Side-chain preferences of a minibinder against L-fuconolactonase

The binder covered a surface of L-fuconolactonase made of loops and short helical stretches, where a pocket lined with histidines and nonpolar side chains lay beside a rim of charged and aromatic residues. All structures and effects on binding described here were computed, and however reasonable they seem, none was measured.

Target sequence: MMKIDAHQHFWRYDAAAYPWMSADMQVLKRDWLPDDLRPLLEVQRIDACIAVQARASEAETDFLLMLATQYPWIAGVVGWIDLRAGDIEHRLARWLEAPALAGFRHQIQDEADVAAFVGDARFRRGLRLLQRQQLTYDILVFAHQIEAIVPLCRDMDQHWLVLDHLGKPRVRARDHDEWRRAVTPLAAMPHVLCKVSGLVTEAMDAAGELHSDDLRQYLDTALELFGPSRLMFGSDWPVCLLATSYARTAALIESWSARLARAERDALWCGTAQRAYSIG

Starting binder: MTDEEFREKTASLTAQVRETSDAIKANEDNGLAGLNEGLEIELAALKQQYHDVLKEAFPFRTI

Structure prediction before any mutation:
Amino acid sequence: MMKIDAHQHFWRYDAAAYPWMSADMQVLKRDWLPDDLRPLLEVQRIDACIAVQARASEAETDFLLMLATQYPWIAGVVGWIDLRAGDIEHRLARWLEAPALAGFRHQIQDEADVAAFVGDARFRRGLRLLQRQQLTYDILVFAHQIEAIVPLCRDMDQHWLVLDHLGKPRVRARDHDEWRRAVTPLAAMPHVLCKVSGLVTEAMDAAGELHSDDLRQYLDTALELFGPSRLMFGSDWPVCLLATSYARTAALIESWSARLARAERDALWCGTAQRAYSIG
Amino acid sequence: MTDEEFREKTASLTAQVRETSDAIKANEDNGLAGLNEGLEIELAALKQQYHDVLKEAFPFRTI
């Protein structure tokens, strides 16, 4: 059975290039490259990954696509493009023939006015253009921003949208009811898929203890709302190293998903990502 | 920092970002984009202030 890590990052570290890294994220402030990830994937018997943008620059798209030509197990790239650019067709054309190009993402979680950003006619036109090209768009927001992106997701229904990290519930704050209410409309949209990823930091306490019962509640709700054929595993490596190892991150989802039927596990670990990013 | 503290701390910044962005857009729409240099500098500074608050509120965050 093929297994895919549907969400992870590579970078050559430069403090100016990755301004989102706080003083508390010291473990991330070094180069993290395919040779660092390969042995971790081999130990976990994961066959491929989707490499996702970590900076808002076209140079990031160029970088990740170059890596995918060198490392075939990087099966897809989620790059960055300015969807509001007046010449967006010209910008996109640079990458349309790259075999690994699977989609794009903007770090919407960092926008000061999310509703205005996703309501911008230029942004919406750009996203519609991506969908016409069968390119997937990842949605990265904090839980408190989910309500603001619901109208966008409802309107942009011509190709997959992928909600990253369950929409980033605050597991340790026990925001389950508020988060469930916010994601339920997205789960009702069949073109919205969801990454089961990025939650280990929310589930780990200051002593390094994994509070898996709290995390399980969120995972069980995502399974209920989206179903296994609309969920896909992602490690968020190397960012997961803020909380725990790659191995522990993968083991948590393996243990949680062990009760699922074989076809449901196959979807979570492979099939959903293959559909989302046209890989095979 | 709580979500309420974050919203309170960023409410003025969000409003100023919107107002400055709207002014830039209006100049562009009226063929006056040449007047935007000062507004773009101001917008960048406001966004940096917002990002600094965001990093304080979410010191460990996923991407």

The binder laid two helices against the rim and extended its C-terminal tail into the pocket. Each candidate was made from, and compared with, the best design so far, termed the incumbent.

The first candidate carried glutamate in place of Arg18, in the first helix, and leucine in place of the terminal Ile63. The arginine had formed a salt bridge with target Asp113, while the isoleucine had nestled among pocket residues His9, Trp20, Ala54 and Val239. The pair ranked far lower, and no reliable bound arrangement emerged. Charge repulsion from Asp113 was a plausible cause, although this candidate could not separate the substitutions.

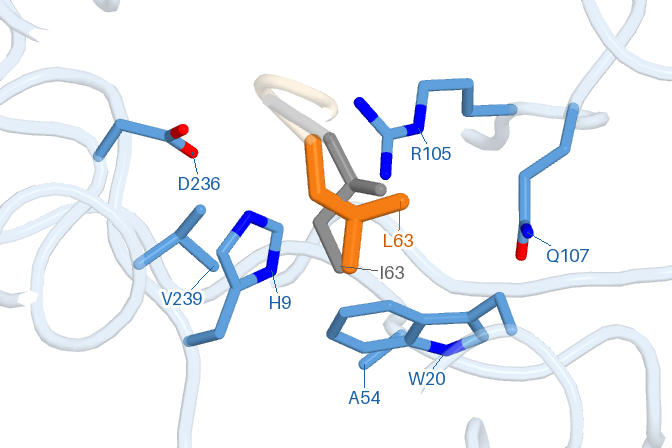
Leucine (orange) in place of Ile63 (gray), with target residues in blue, including His9, Trp20 and Val239. Here and below, any dashes link polar atoms that lie close in one sampled model; a bond that most other predictions lack is treated as absent in the text.

Serine in place of Thr62 altered a tail residue that had rested on target His165 and Gly198 and hydrogen-bonded to Gln109 and Lys168. The substitution was predicted to be beneficial and entered the incumbent. Serine kept the packing and a backbone bond to Lys168, lost Gln109, and gained hydrogen bonds to target Glu202. Removing a methyl group may have let the tail settle more comfortably in a narrow space.

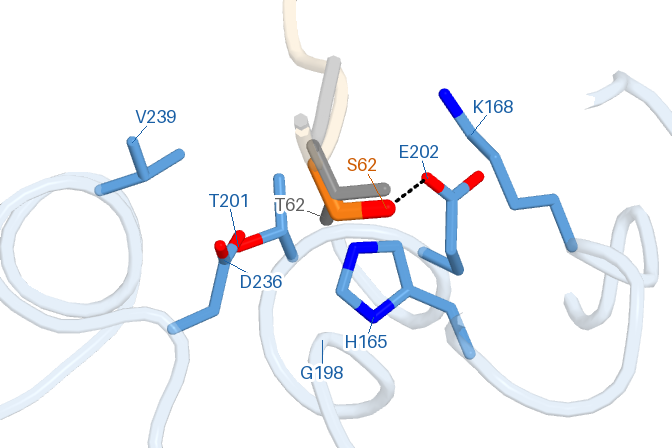
Serine in place of Thr62, near target His165, Lys168, Gly198 and Glu202.

Next, methionine in place of Tyr50 accompanied leucine in place of the pocket-filling Ile63. The tyrosine, in the second helix, had lain against target Glu111 and Ala112. This candidate scored far below the incumbent. Leucine retained most pocket contacts, but methionine only grazed Ala112, and binder His51 and Lys55 lost their hydrogen bonds to the target backbone. The second helix appeared to have loosened without the aromatic ring.

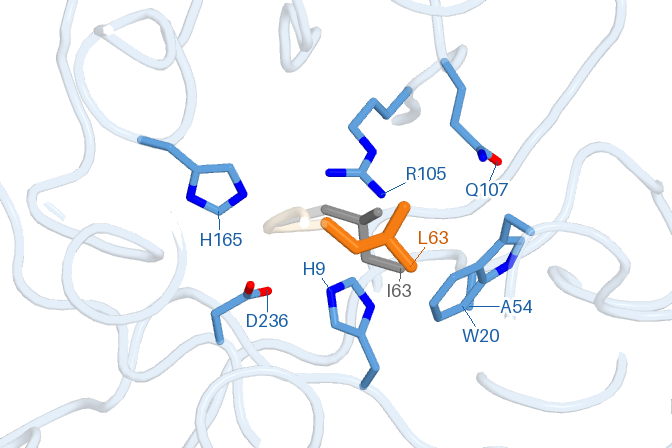
Leucine in place of Ile63, among target His9, Trp20, Ala54 and Gln107.

Another candidate combined glutamate in place of Leu54 with alanine in place of Phe60. The leucine, in the second helix, had touched target Phe142, and the tail phenylalanine had met target Asp24, Met204, Gly208 and Leu242. By the model, this design was far less likely to bind, and it could not be placed with confidence. A charge beside an aromatic ring, the loss of a large nonpolar side chain, or both could have been responsible.

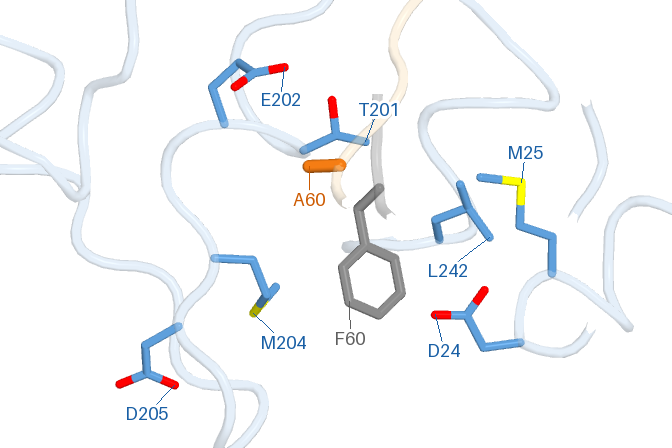
Alanine in place of Phe60, with target Asp24, Met204 and Leu242.

Methionine in place of Phe58 changed the start of the tail, where the ring had contacted target Phe142, His144 and Arg170. The result was expected to be a weaker binder. Methionine reached only Phe142, suggesting that a flexible chain covered this patch less well than a flat ring.

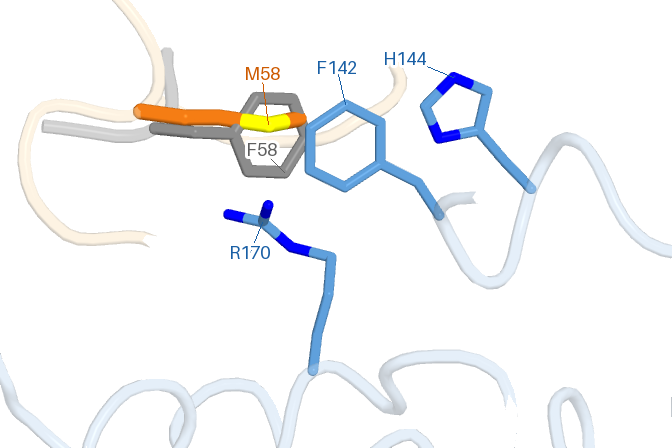
Methionine in place of Phe58, beside target Phe142, His144 and Arg170.

Leucine in place of Ile63 was then examined alone. Besides filling the pocket, the isoleucine had bonded through its backbone to target His7, Arg105, His165 and Asp236. The change was predicted to be neutral, and isoleucine stayed. Leucine preserved those bonds and exchanged target Val239 for Gln107 as a packing partner. This tolerance pointed to the substitutions at binder positions 18 and 50 as the likelier liabilities in the earlier pairs.

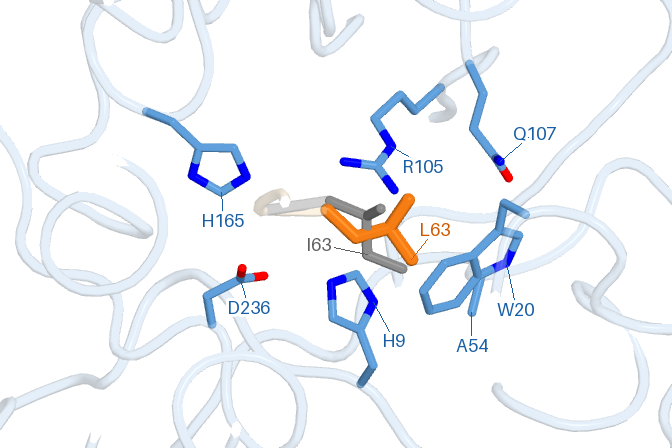
Leucine in place of Ile63, with target Trp20, Arg105, Gln107, His165 and Asp236.

Tyrosine in place of Ser62 revisited the residue lying against target His165 and Gly198 and bonded to Lys168 and Glu202. It was predicted to be strongly deleterious. Tyrosine contacted target Lys168, Gly198 and Thr201 but gave up His165 and Glu202, while binder Pro59 lost its hold on target Ser22 and Asp24. The bulky ring probably displaced the tail, consistent with the preference for serine over threonine.

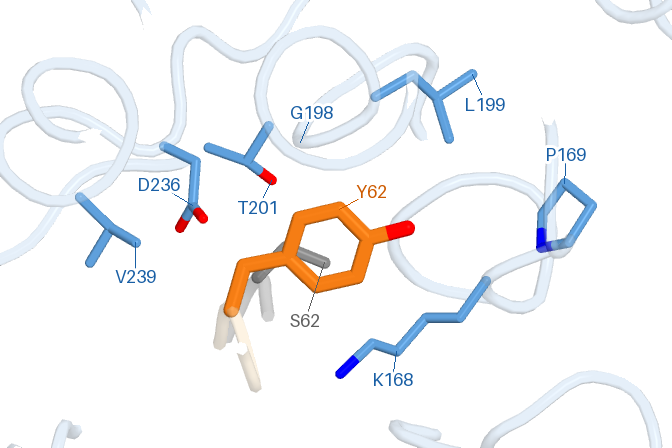
Tyrosine in place of Ser62, near target Lys168, Gly198 and Thr201.

Early in the first helix, asparagine in place of Asp3 removed a charge that had paired with target Arg170 but also sat near target Glu178. The candidate ranked higher and became the incumbent. Asparagine hydrogen-bonded to Arg170 and the backbone of target Ala173. Binder Phe6, Thr10 and Arg18 gained packing, although Lys55 and Phe58 lost some contacts. An amide may have suited this mixed-charge patch by engaging the arginine without repelling nearby acids.

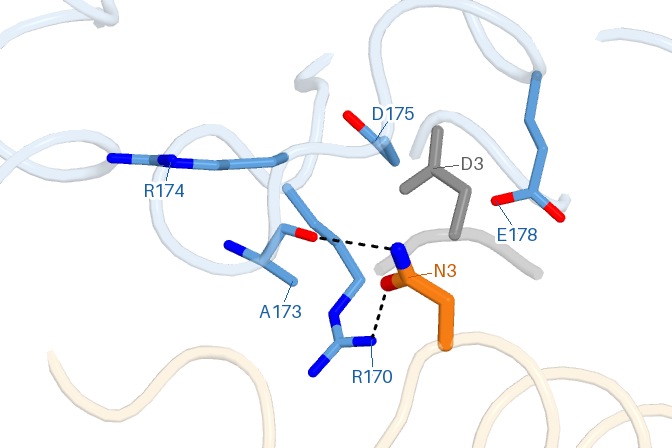
Asparagine in place of Asp3, with the old binder laid onto the new pose, near target Arg170, Ala173 and Glu178.

Tryptophan in place of Leu54 was paired with glutamate in place of Pro59. The leucine had leaned on target Phe142, whereas the proline by then only brushed target Ser22, Met25 and Arg172. The combination ranked far lower and yielded no trustworthy complex. With no contacts to inspect, crowding by tryptophan and loss of the proline's rigidity both remained conjectures.

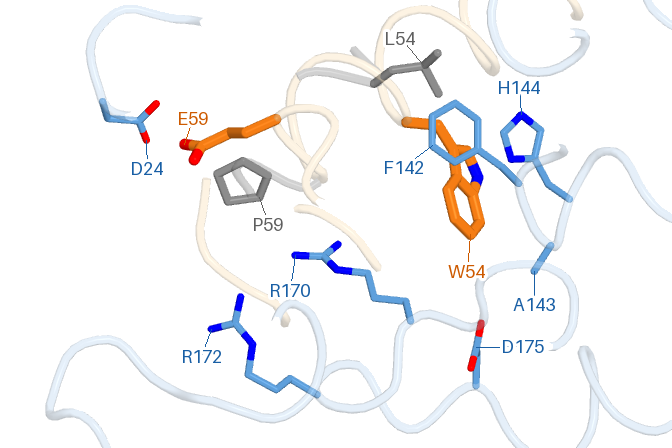
Tryptophan in place of Leu54 and glutamate in place of Pro59, with target Asp24, Phe142, His144 and Arg172.

At the end of the second helix, glutamate in place of Ala57 lengthened a residue that had made only glancing contact with target Arg170 and Arg172. The candidate scored about level with the incumbent and was not retained. Glutamate formed a salt bridge with Arg170 and a backbone hydrogen bond to Arg172. These contacts brought no evident advantage, perhaps because the cost of stripping water from the charges offset them.

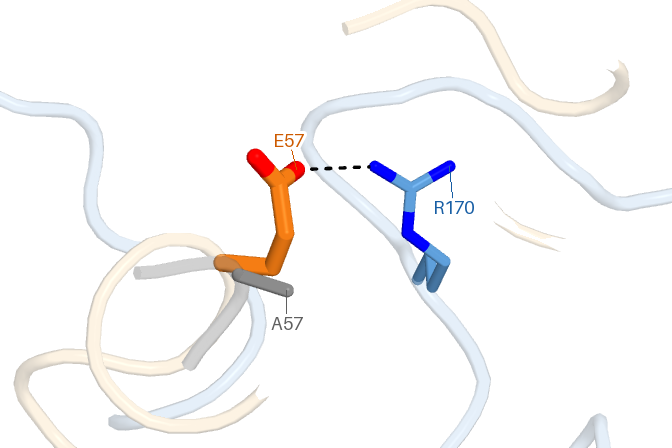
Glutamate in place of Ala57, beside target Arg170.

Tyrosine in place of Arg18 replaced a side chain that had both lain against target Asp113 and paired with its charge. This design was expected to be a much weaker binder, and its position on the target was uncertain. Together with the earlier glutamate variant, it suggested that a positive charge facing Asp113 helped anchor the first helix.

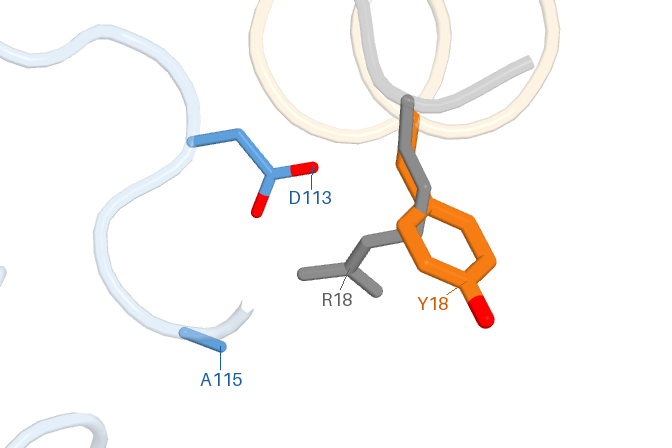
Tyrosine in place of Arg18, with target Asp113 and Ala115.

At the neighboring position, alanine in place of Val17 shortened a side chain that had rested on target Ala112. The substitution was predicted to be deleterious. Alanine scarcely reached Ala112, so a small but useful nonpolar contact had probably been lost.

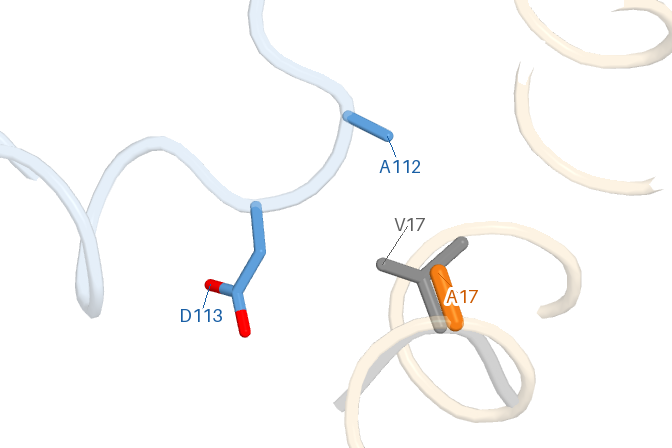
Alanine in place of Val17, near target Ala112 and Asp113.

Valine in place of Leu54 came together with histidine in place of Phe58. Both old residues had touched target Phe142, and the phenylalanine had also met Arg170 and Glu202. This candidate scored above the incumbent and succeeded it. Valine contacted both Phe142 and target His144, while histidine kept the ring's partners and added a hydrogen bond to Glu202. Binder Lys55 also engaged target Ser22 and Asp24. A compact nonpolar residue beside a polar ring seemed to fit well, though neither substitution could be credited alone.

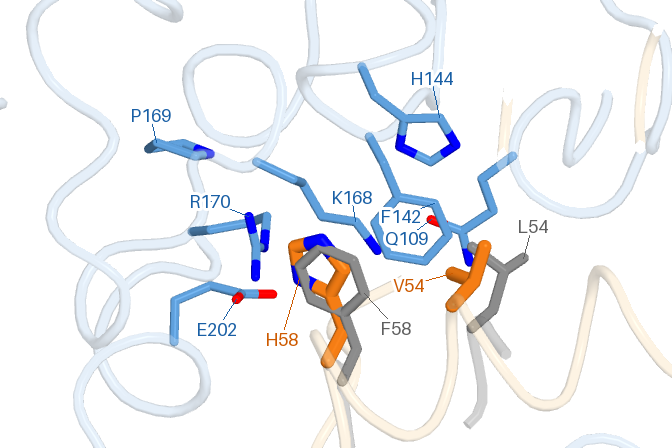
Histidine in place of Phe58 and valine in place of Leu54, with target Phe142, His144, Arg170 and Glu202.

Aspartate in place of Asn3 restored the starting residue where the amide had bonded to target Arg170 and Ala173. The reversal was predicted to be neutral, so asparagine remained. Aspartate regained the salt bridge with Arg170 but lay close to the like charge of target Asp175. The earlier advantage of asparagine therefore appeared to depend on the rest of the interface.

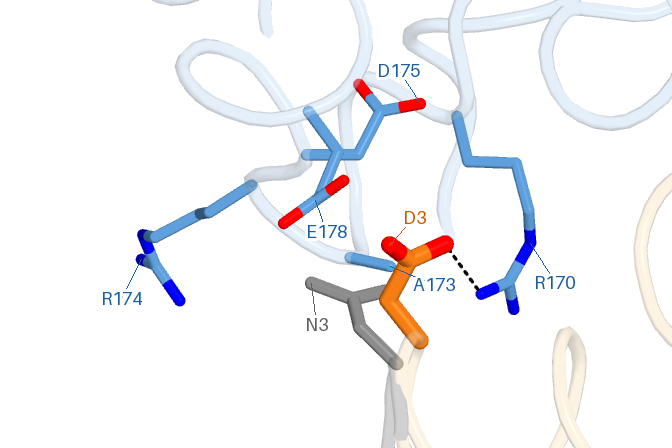
Aspartate in place of Asn3, near target Arg170, Ala173 and Asp175.

A further candidate had arginine in place of both Met1 and Tyr50. The methionine had lacked a steady partner, whereas the tyrosine had touched target Ala112 and hydrogen-bonded to His144 and Gln145. The model made this design far less likely to bind. Binder Arg1 gained a backbone bond to target Arg170, but Arg50 hardly reached Ala112, and binder Val17, Arg18 and His51 lost packing. Although not isolated, removal of the tyrosine was the likelier cause, echoing the methionine variant at that position.

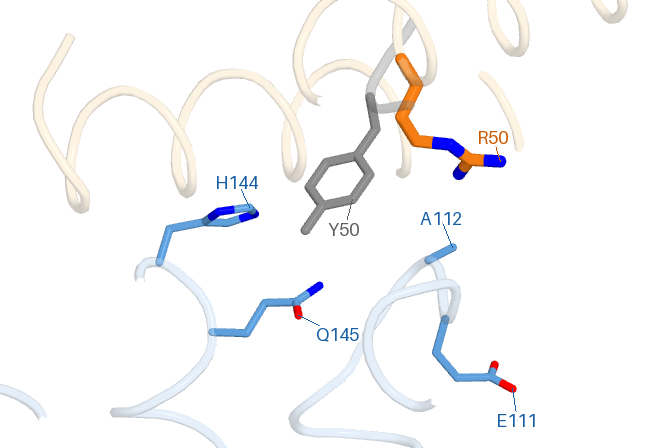
Arginine in place of Tyr50, with target Glu111, Ala112, His144 and Gln145.

The best design overall carried asparagine in place of Asp3, valine in place of Leu54, histidine in place of Phe58 and serine in place of Thr62. It ranked far higher than the start, and its interface was predicted with confidence.

Final binder: MTNEEFREKTASLTAQVRETSDAIKANEDNGLAGLNEGLEIELAALKQQYHDVVKEAHPFRSI

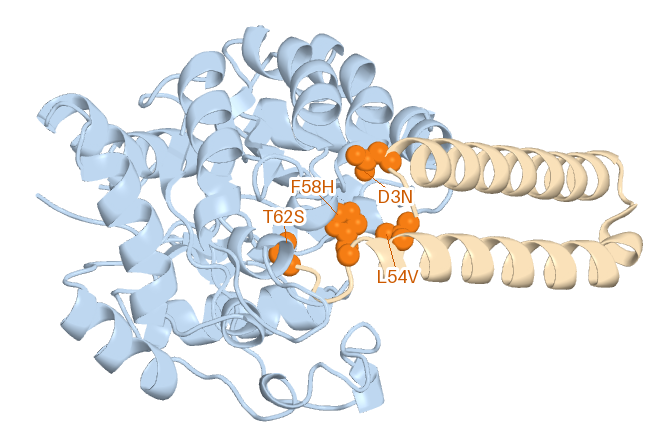
The whole final complex, with the target pale blue, the binder pale orange and side chains that differ from the start as orange spheres.

Taken together, the predictions favored a tail ending in isoleucine or leucine at binder position 63, with its backbone bonded inside the pocket and a small serine at 62. They favored a ring at 58 and a modest nonpolar side chain at 54 against target Phe142, with histidine and valine the best pair examined. Around target Ala112 and Asp113, the preferred binder residues were Val17, Arg18 and Tyr50, although the case for Tyr50, like that for keeping Pro59 and Phe60, rested on paired substitutions. Position 3 accepted asparagine or aspartate, with asparagine ahead in one setting, and an added salt bridge at 57 offered no clear gain. The changes to avoid, by the model, were bulk at 62, loss of the positive charge at 18, a shorter side chain at 17, removal of the ring at 58 or probably 50, and possibly a charged or very large residue at 54.